The binder covers a patch of its target, a PqqD family protein from Sphingomonas, where beta strands run alongside helices. The surface mixes nonpolar side chains and exposed backbone with several acidic residues and some arginine. The binder is a nanobody that reaches it mainly through CDR3, with further contacts from CDR1 and CDR2.

Target sequence: MTIRQAAIGPDTIVVRNPDMPATCVDEELVILNVETGRYVGLDSIGRRIWDAIEMPTRVGDLCTSLAREFRGDAAAVEEDTTAFLHELAREALIGIQA

Starting nanobody: QVQLQESGGGLVQAGGSLRLSCAASGNTFRISVMGWYRQAPGKERELVASILRTGITNYADSVKGRFTISRDNAKNTVYLQMNSLKPEDTAVYYCAAARSNGFYYFNGDEDDYDYWGQGTQVTVSS

The predicted pose of the binder on its target:
Amino acid sequence: MTIRQAAIGPDTIVVRNPDMPATCVDEELVILNVETGRYVGLDSIGRRIWDAIEMPTRVGDLCTSLAREFRGDAAAVEEDTTAFLHELAREALIGIQA
Amino acid sequence: QVQLQESGGGLVQAGGSLRLSCAASGNTFRISVMGWYRQAPGKERELVASILRTGITNYADSVKGRFTISRDNAKNTVYLQMNSLKPEDTAVYYCAAARSNGFYYFNGDEDDYDYWGQGTQVTVSS
Repeated sequence: MTIRQAAIGPDTIVVRNPDMPATCVDEELVILNVETGRYVGLDSIGRRIWDAIEMPTRVGDLCTSLAREFRGDAAAVEEDTTAFLHELAREALIGIQA
Repeated sequence: QVQLQESGGGLVQAGGSLRLSCAASGNTFRISVMGWYRQAPGKERELVASILRTGITNYADSVKGRFTISRDNAKNTVYLQMNSLKPEDTAVYYCAAARSNGFYYFNGDEDDYDYWGQGTQVTVSS
């Protein structure tokens, strides 16, 4: 099943799942998915995005902020950020609100 | 694209030691996990050890205390020091690496790795 989970788009709100144990190592984060037993790593860029969504966050606003911070092409930033958020959602590390 | 090149395999008597090396070349940006897998004839490929860029390691139970994985990030090279080798360690050893898009698995399955080497034979005689 490769259908986008709840179709992450600019108006989508994402929120972190607070119930997953995590530890910092350098600028990276290692999270234990307690439901699957898998260890998920977030590299320094992923960790920065993770910190940016501590509070419920509109994806469009997130992507705009990241494109400005990294001076990146807006479409490429949106594509990469959306793919990253889908991975987090797949592991239930974030929730998605319409 | 990333190319992985293993070296250091060979024939060794039981109780002996070998050191495997794997150098990554090409676009090595954000290679967050490197590791070693092995496959004996007729068996599935299995994890031996993996190491994060940060130095955190993971070992299969069958090699704990005998094998040591290490990593030189400046050279994009991972090493496997194999001590107290047993005939059961005989296999083709494959280097593997995963690129992060911000997200990666530390204890992932074979399918979670993006790049694989050609393998190096390790044969342990009794």

Residues are numbered sequentially along each chain, without an antibody numbering scheme. All structures and outcomes here are computed, and none has been tested by experiment. Each candidate adds one edit to the running best and is compared with it.

## Glutamate at 105

With p.Tyr105Glu in CDR3, predicted binding is reduced. The binder's Tyr105 lies against the target's Arg38, Val40 and Glu91 and hydrogen-bonds to Arg90 and Glu91. The candidate has no reliable placement on the target. Glutamate probably gives up too much packing surface while bringing a negative charge close to Glu91.

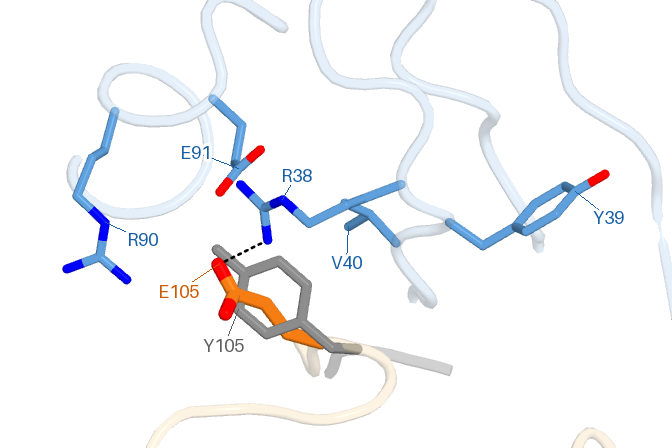
Close-up of p.Tyr105Glu near target Arg38, Val40, Arg90 and Glu91, with the old side chain gray, the new one orange and target residues blue. Throughout, dashed lines are the polar contacts of just the one model drawn; the text goes by what most predictions agree on, which may be fewer bonds.

## Arginine at 103

The CDR3 edit p.Phe103Arg is expected to hurt. The binder's Phe103 nestles between the target's strand residue Val40 and helix residues Phe84, Glu87, Leu88 and Glu91. With arginine, the model cannot settle on a complex. Despite the glutamates, this site appears too nonpolar to accept a charge.

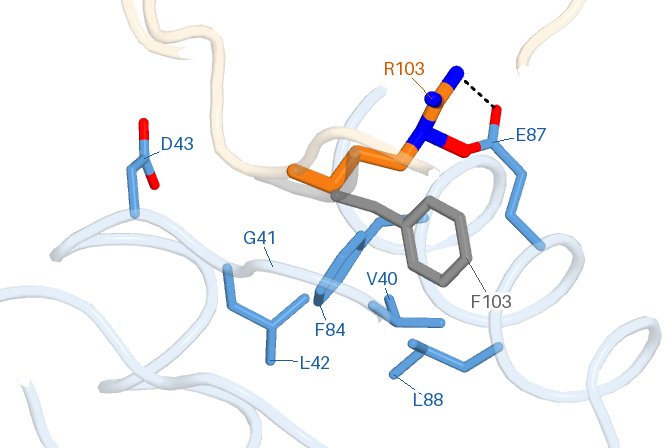
The p.Phe103Arg edit, with target Val40, Leu42, Phe84, Glu87 and Leu88.

## Asparagine at 104

Predicted binding is reduced by p.Tyr104Asn, also in CDR3. The binder's Tyr104 pairs its backbone with the target's Gly41, covers Gly41, Leu42 and Asp43, and hydrogen-bonds to Glu28. The asparagine candidate docks only uncertainly. Its side chain is probably too short both to cover the strand and to reach Glu28.

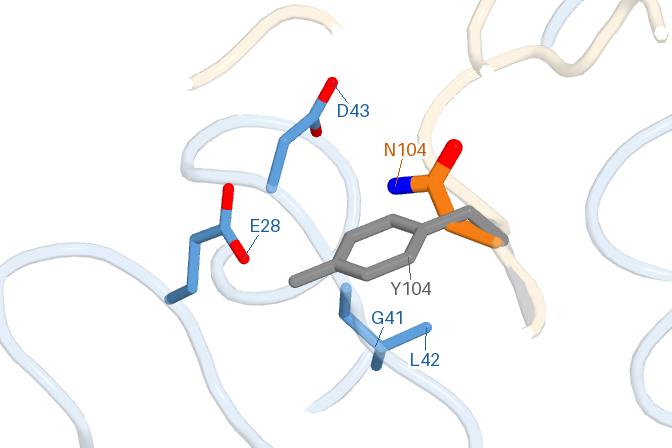
The p.Tyr104Asn edit beside target Glu28, Gly41, Leu42 and Asp43.

## Serine at 30

In CDR1, p.Arg30Ser lowers predicted binding. The binder's Arg30 rests on the target's Ile45, and with serine no dependable binding mode emerges. The likely costs are a long side chain that can lie across Ile45 and a positive charge near the target's Asp43.

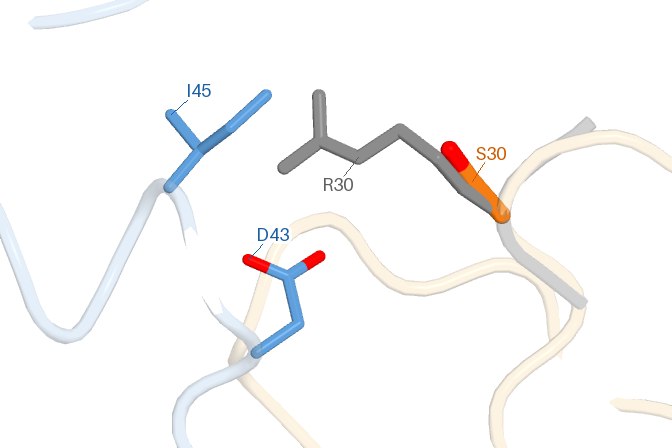
The p.Arg30Ser variant laid onto the earlier design's pose, with target Asp43 and Ile45.

## Arginine at 104

The edit p.Tyr104Arg is expected to hurt. Arginine could in principle pair with the target's Glu28, the tyrosine's hydrogen-bond partner, but the complex is left unresolved. Length and a complementary charge seem a poor substitute for a rigid ring lying over the target's Gly41 to Asp43.

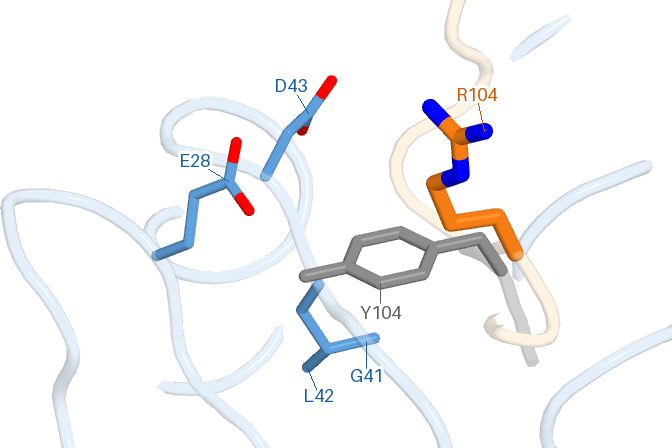
The p.Tyr104Arg edit among target Glu28, Gly41, Leu42 and Asp43.

## Aspartate at 105

Predicted binding drops with p.Tyr105Asp. As with glutamate, there is no trustworthy arrangement to inspect. Neither acid appears to gain enough from the target's Arg38 or Arg90 to replace the ring's packing on Val40 and its hydrogen bond to Glu91.

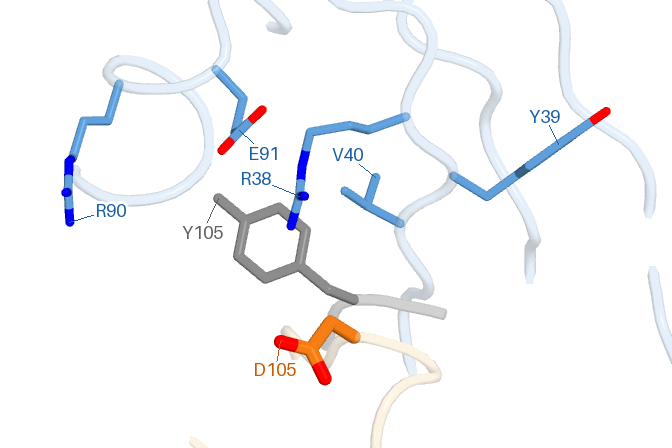
The p.Tyr105Asp edit, with target Arg38, Val40, Arg90 and Glu91.

## Aspartate at 103

For p.Phe103Asp, predicted binding is reduced. The phenylalanine's contacts with the target's Val40, Phe84 and Leu88 give way to an ill-defined complex. Both charges now fare poorly here, which suggests that the site needs nonpolar bulk. Aspartate would also face the target's Glu87 and Glu91.

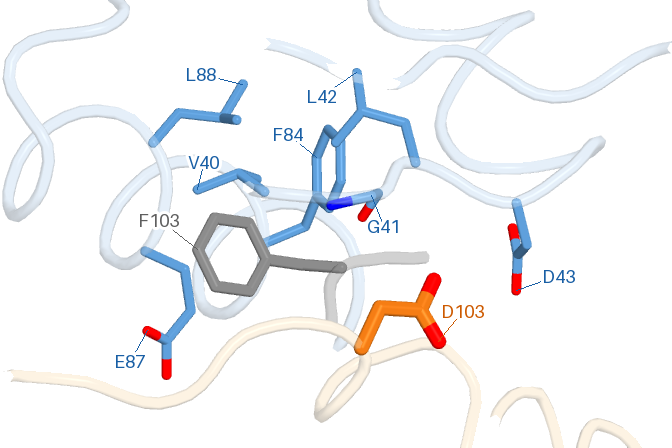
The p.Phe103Asp variant overlaid on the earlier design's pose, with target Val40, Phe84, Glu87 and Leu88.

## Phenylalanine at 52

The CDR2 edit p.Leu52Phe is expected to hurt. The binder's Leu52 only grazes the target's Val30, yet the larger ring leaves the nanobody's position in doubt. So marginal a contact does not explain the result.

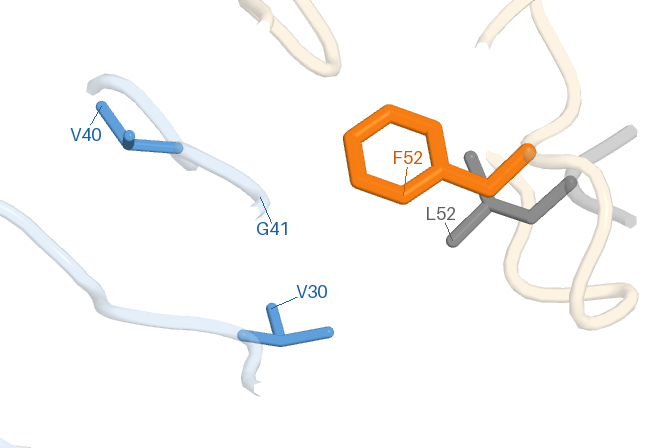
The p.Leu52Phe edit near target Val30, Val40 and Gly41.

## Valine at 54

With p.Thr54Val in CDR2, predicted binding is improved. The binder's threonine sits against the target's Val25 and Glu28, and valine keeps both contacts. The two side chains have nearly the same shape, so the gain plausibly comes from trading a hydroxyl for a methyl beside nonpolar Val25. This candidate becomes the running best.

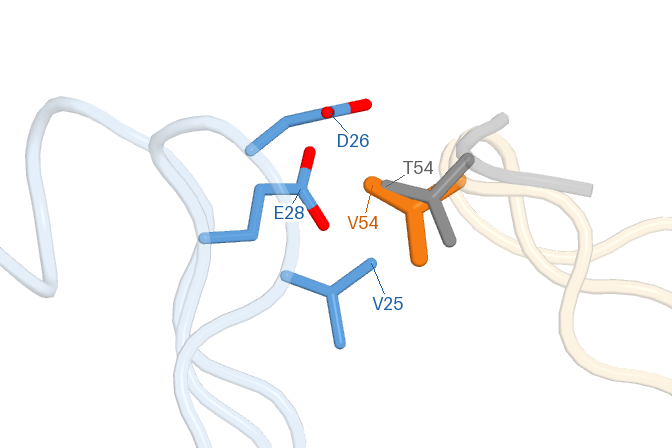
The p.Thr54Val edit, with target Val25, Asp26 and Glu28.

## Asparagine at 104, with Val54

On the new running best, p.Tyr104Asn sharply reduces predicted binding. Again the model finds no convincing fit. Val54 evidently cannot make up for the tyrosine's cover of the target strand and its hydrogen bond to Glu28.

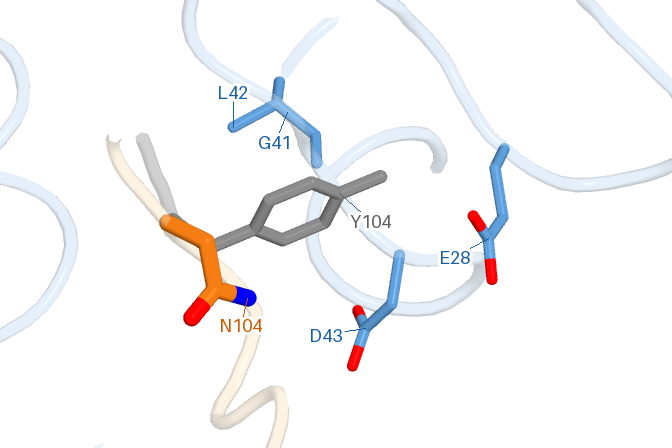
The p.Tyr104Asn edit shown with target Glu28, Gly41, Leu42 and Asp43.

## Valine at 102

The CDR3 edit p.Gly102Val is expected to hurt badly. The binder's Gly102 makes a backbone-to-backbone hydrogen bond with the target's Asp43, while the valine candidate has no well-defined placement. A branched side chain may crowd this close approach or forbid a backbone shape that glycine adopts easily.

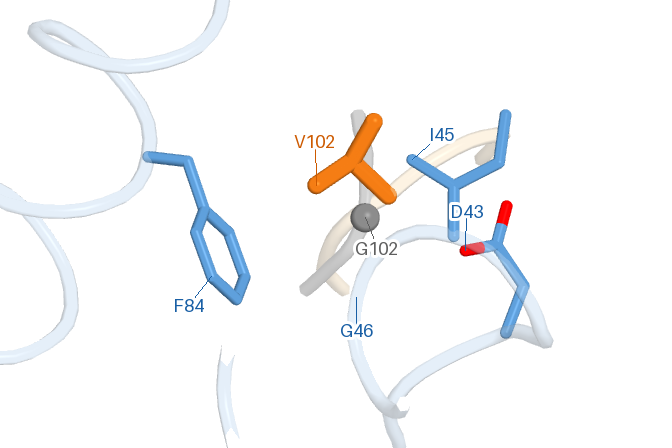
The p.Gly102Val edit near target Asp43, Ile45, Gly46 and Phe84.

## Aspartate at 32

Predicted binding is greatly reduced by p.Ser32Asp in CDR1. The binder's Ser32 just brushes the target's Asp43, and with aspartate the docking becomes unreliable. Repulsion between neighboring carboxylates is a plausible cause, since even a lightly touching position feels nearby charge.

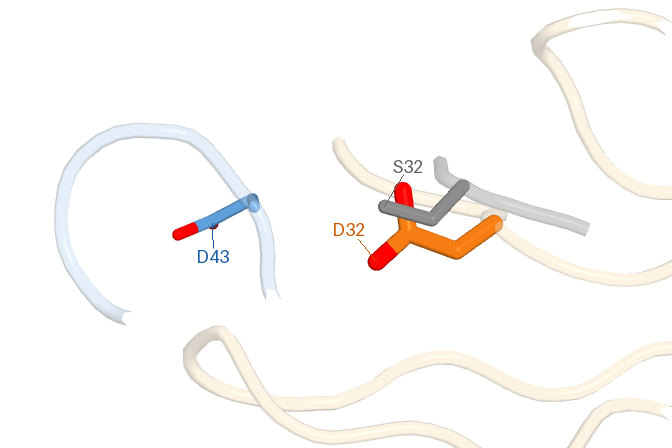
The p.Ser32Asp edit next to target Asp43.

## Phenylalanine at 52, with Val54

Made on the Val54 design, p.Leu52Phe greatly improves predicted binding. Neither leucine nor phenylalanine holds a steady contact with the target here, and the changes lie elsewhere. The binder's Phe29 now meets the target's Ile45, its Ser32 hydrogen-bonds to Glu28, and its Arg53 forms a salt bridge with Asp26. In CDR3, Tyr105 leaves the target's Arg38, and Phe106 and Asn107 lose their hydrogen bonds to the backbone of the target's Tyr39.

The ring may act indirectly, by shifting how the loops sit. The same edit is expected to hurt alongside Thr54, so its effect seems to depend on that neighbor. The running best now carries Phe52 and Val54.

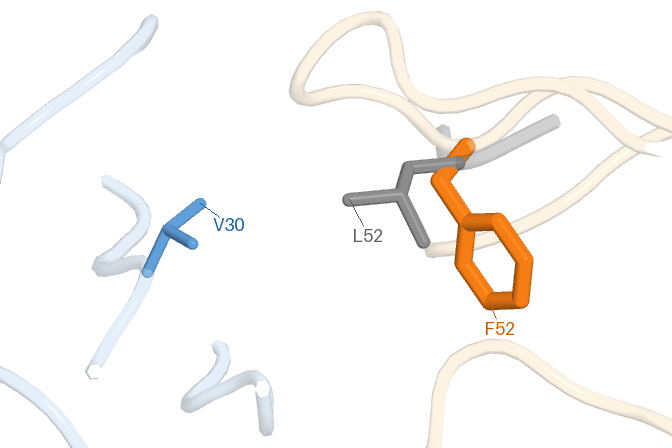
The p.Leu52Phe edit shown with target Val30.

## Phenylalanine at 104

Predicted binding falls steeply with p.Tyr104Phe. Phenylalanine keeps the backbone bond to the target's Gly41 and the packing over Gly41 to Asp43, but cannot hydrogen-bond to Glu28. The binder also loses the links from its Ser32 to Glu28, Arg53 to Asp26 and Val54 to the target's Val30. Only a hydroxyl is removed, which suggests that its bond to Glu28 helps hold this side of the interface together.

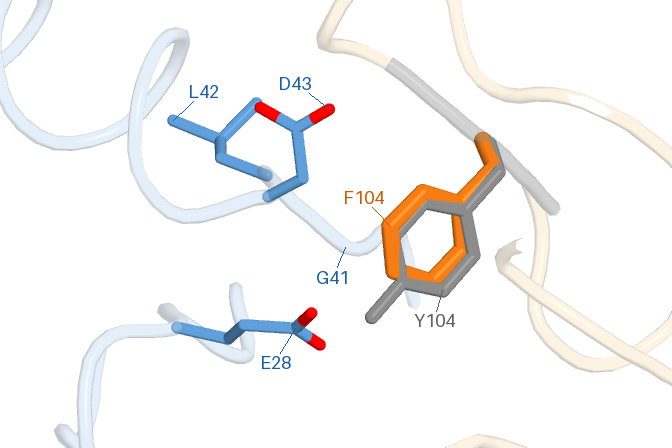
The p.Tyr104Phe edit, with target Glu28, Gly41, Leu42 and Asp43.

## Lysine at 30

The edit p.Arg30Lys is expected to hurt a great deal. In the running best, the binder's Arg30 forms a salt bridge with the target's Asp43 as well as resting on Ile45. Lysine makes no lasting contact, and the binder's Ser32 and Arg53 lose their bonds to Glu28 and Asp26. Charge alone seems insufficient. Given the serine result too, the site probably favors arginine's reach and flat guanidinium group.

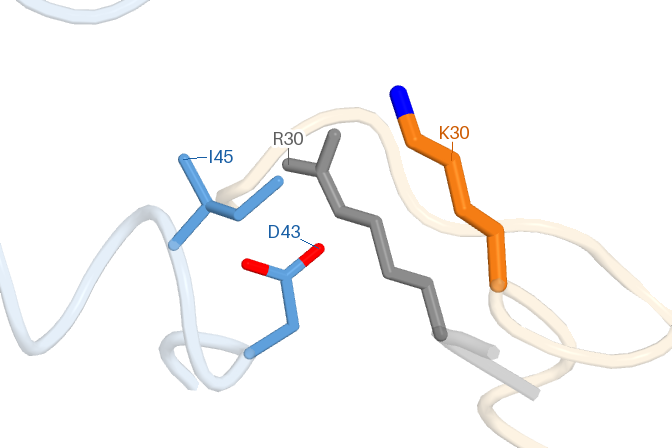
The p.Arg30Lys edit beside target Asp43 and Ile45.

## Aspartate at 107

In CDR3, p.Asn107Asp is expected to help. The binder's Asn107 has no persistent partner in the running best, whereas aspartate forms a salt bridge with the target's Arg38. The binder's Tyr105 also regains its packing on that arginine. The acid probably suits this position because it adds a charge pair without sacrificing a ring.

The bonds from the binder's Ser32 to Glu28 and Arg53 to Asp26 disappear here too, so their loss is unlikely to be the whole explanation for the Phe104 and Lys30 outcomes. This edit is carried forward.

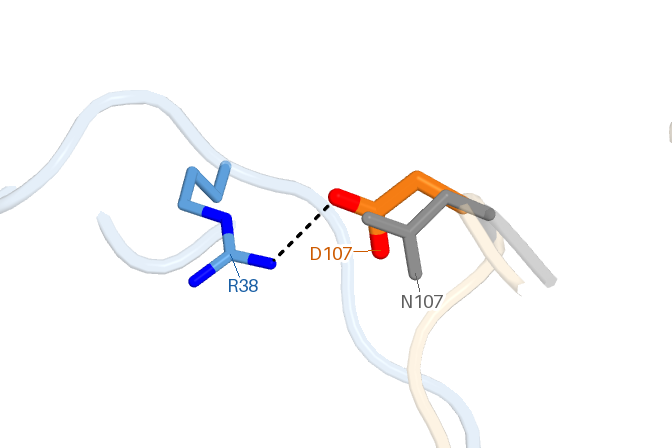
The p.Asn107Asp edit next to target Arg38.

## What the target favors

The best design overall combines p.Leu52Phe, p.Thr54Val and p.Asn107Asp. Its predicted binding is much improved over the start, although the modelled interface is only moderately confident.

Final nanobody: QVQLQESGGGLVQAGGSLRLSCAASGNTFRISVMGWYRQAPGKERELVASIFRVGITNYADSVKGRFTISRDNAKNTVYLQMNSLKPEDTAVYYCAAARSNGFYYFDGDEDDYDYWGQGTQVTVSS

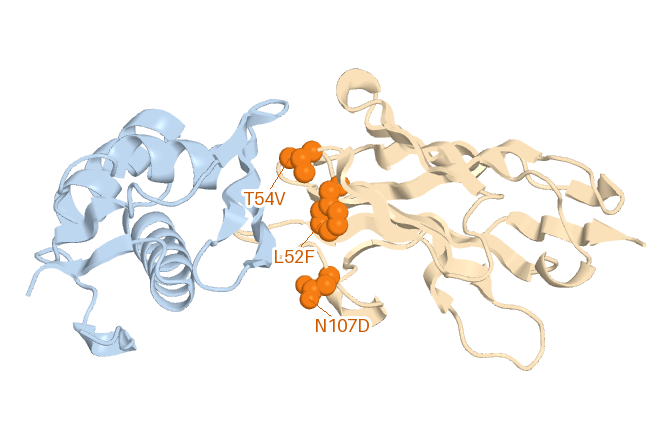
The whole final complex, with the target pale blue, the binder pale orange and side chains that differ from the start as orange spheres.

The predictions favor a CDR3 that runs along the target's strand from Arg38 to Leu42 and on to Asp43. Binder position 102 suits glycine, close against Asp43. Position 103 suits a nonpolar ring among the target's Val40, Leu42, Phe84 and Leu88. Position 104 calls for tyrosine, with both its ring and its hydroxyl for Glu28, and position 105 for a tyrosine spanning Arg38, Val40 and Glu91. The binder's Phe106 covers the target's Val30 and Tyr39 to Gly41, and its Ser100 hydrogen-bonds to Asp43, but neither is tested by an edit.

Around this core, the predictions favor arginine at binder position 30 for the target's Asp43 and Ile45, valine at 54 against Val25, and aspartate at 107 facing Arg38. Phenylalanine at 52 is favored with Val54 present, but not with Thr54. The predictions argue against charged or small polar replacements for the rings at 103 to 105, a branched residue at 102, lysine or serine at 30, and an acid at 32 beside the target's Asp43.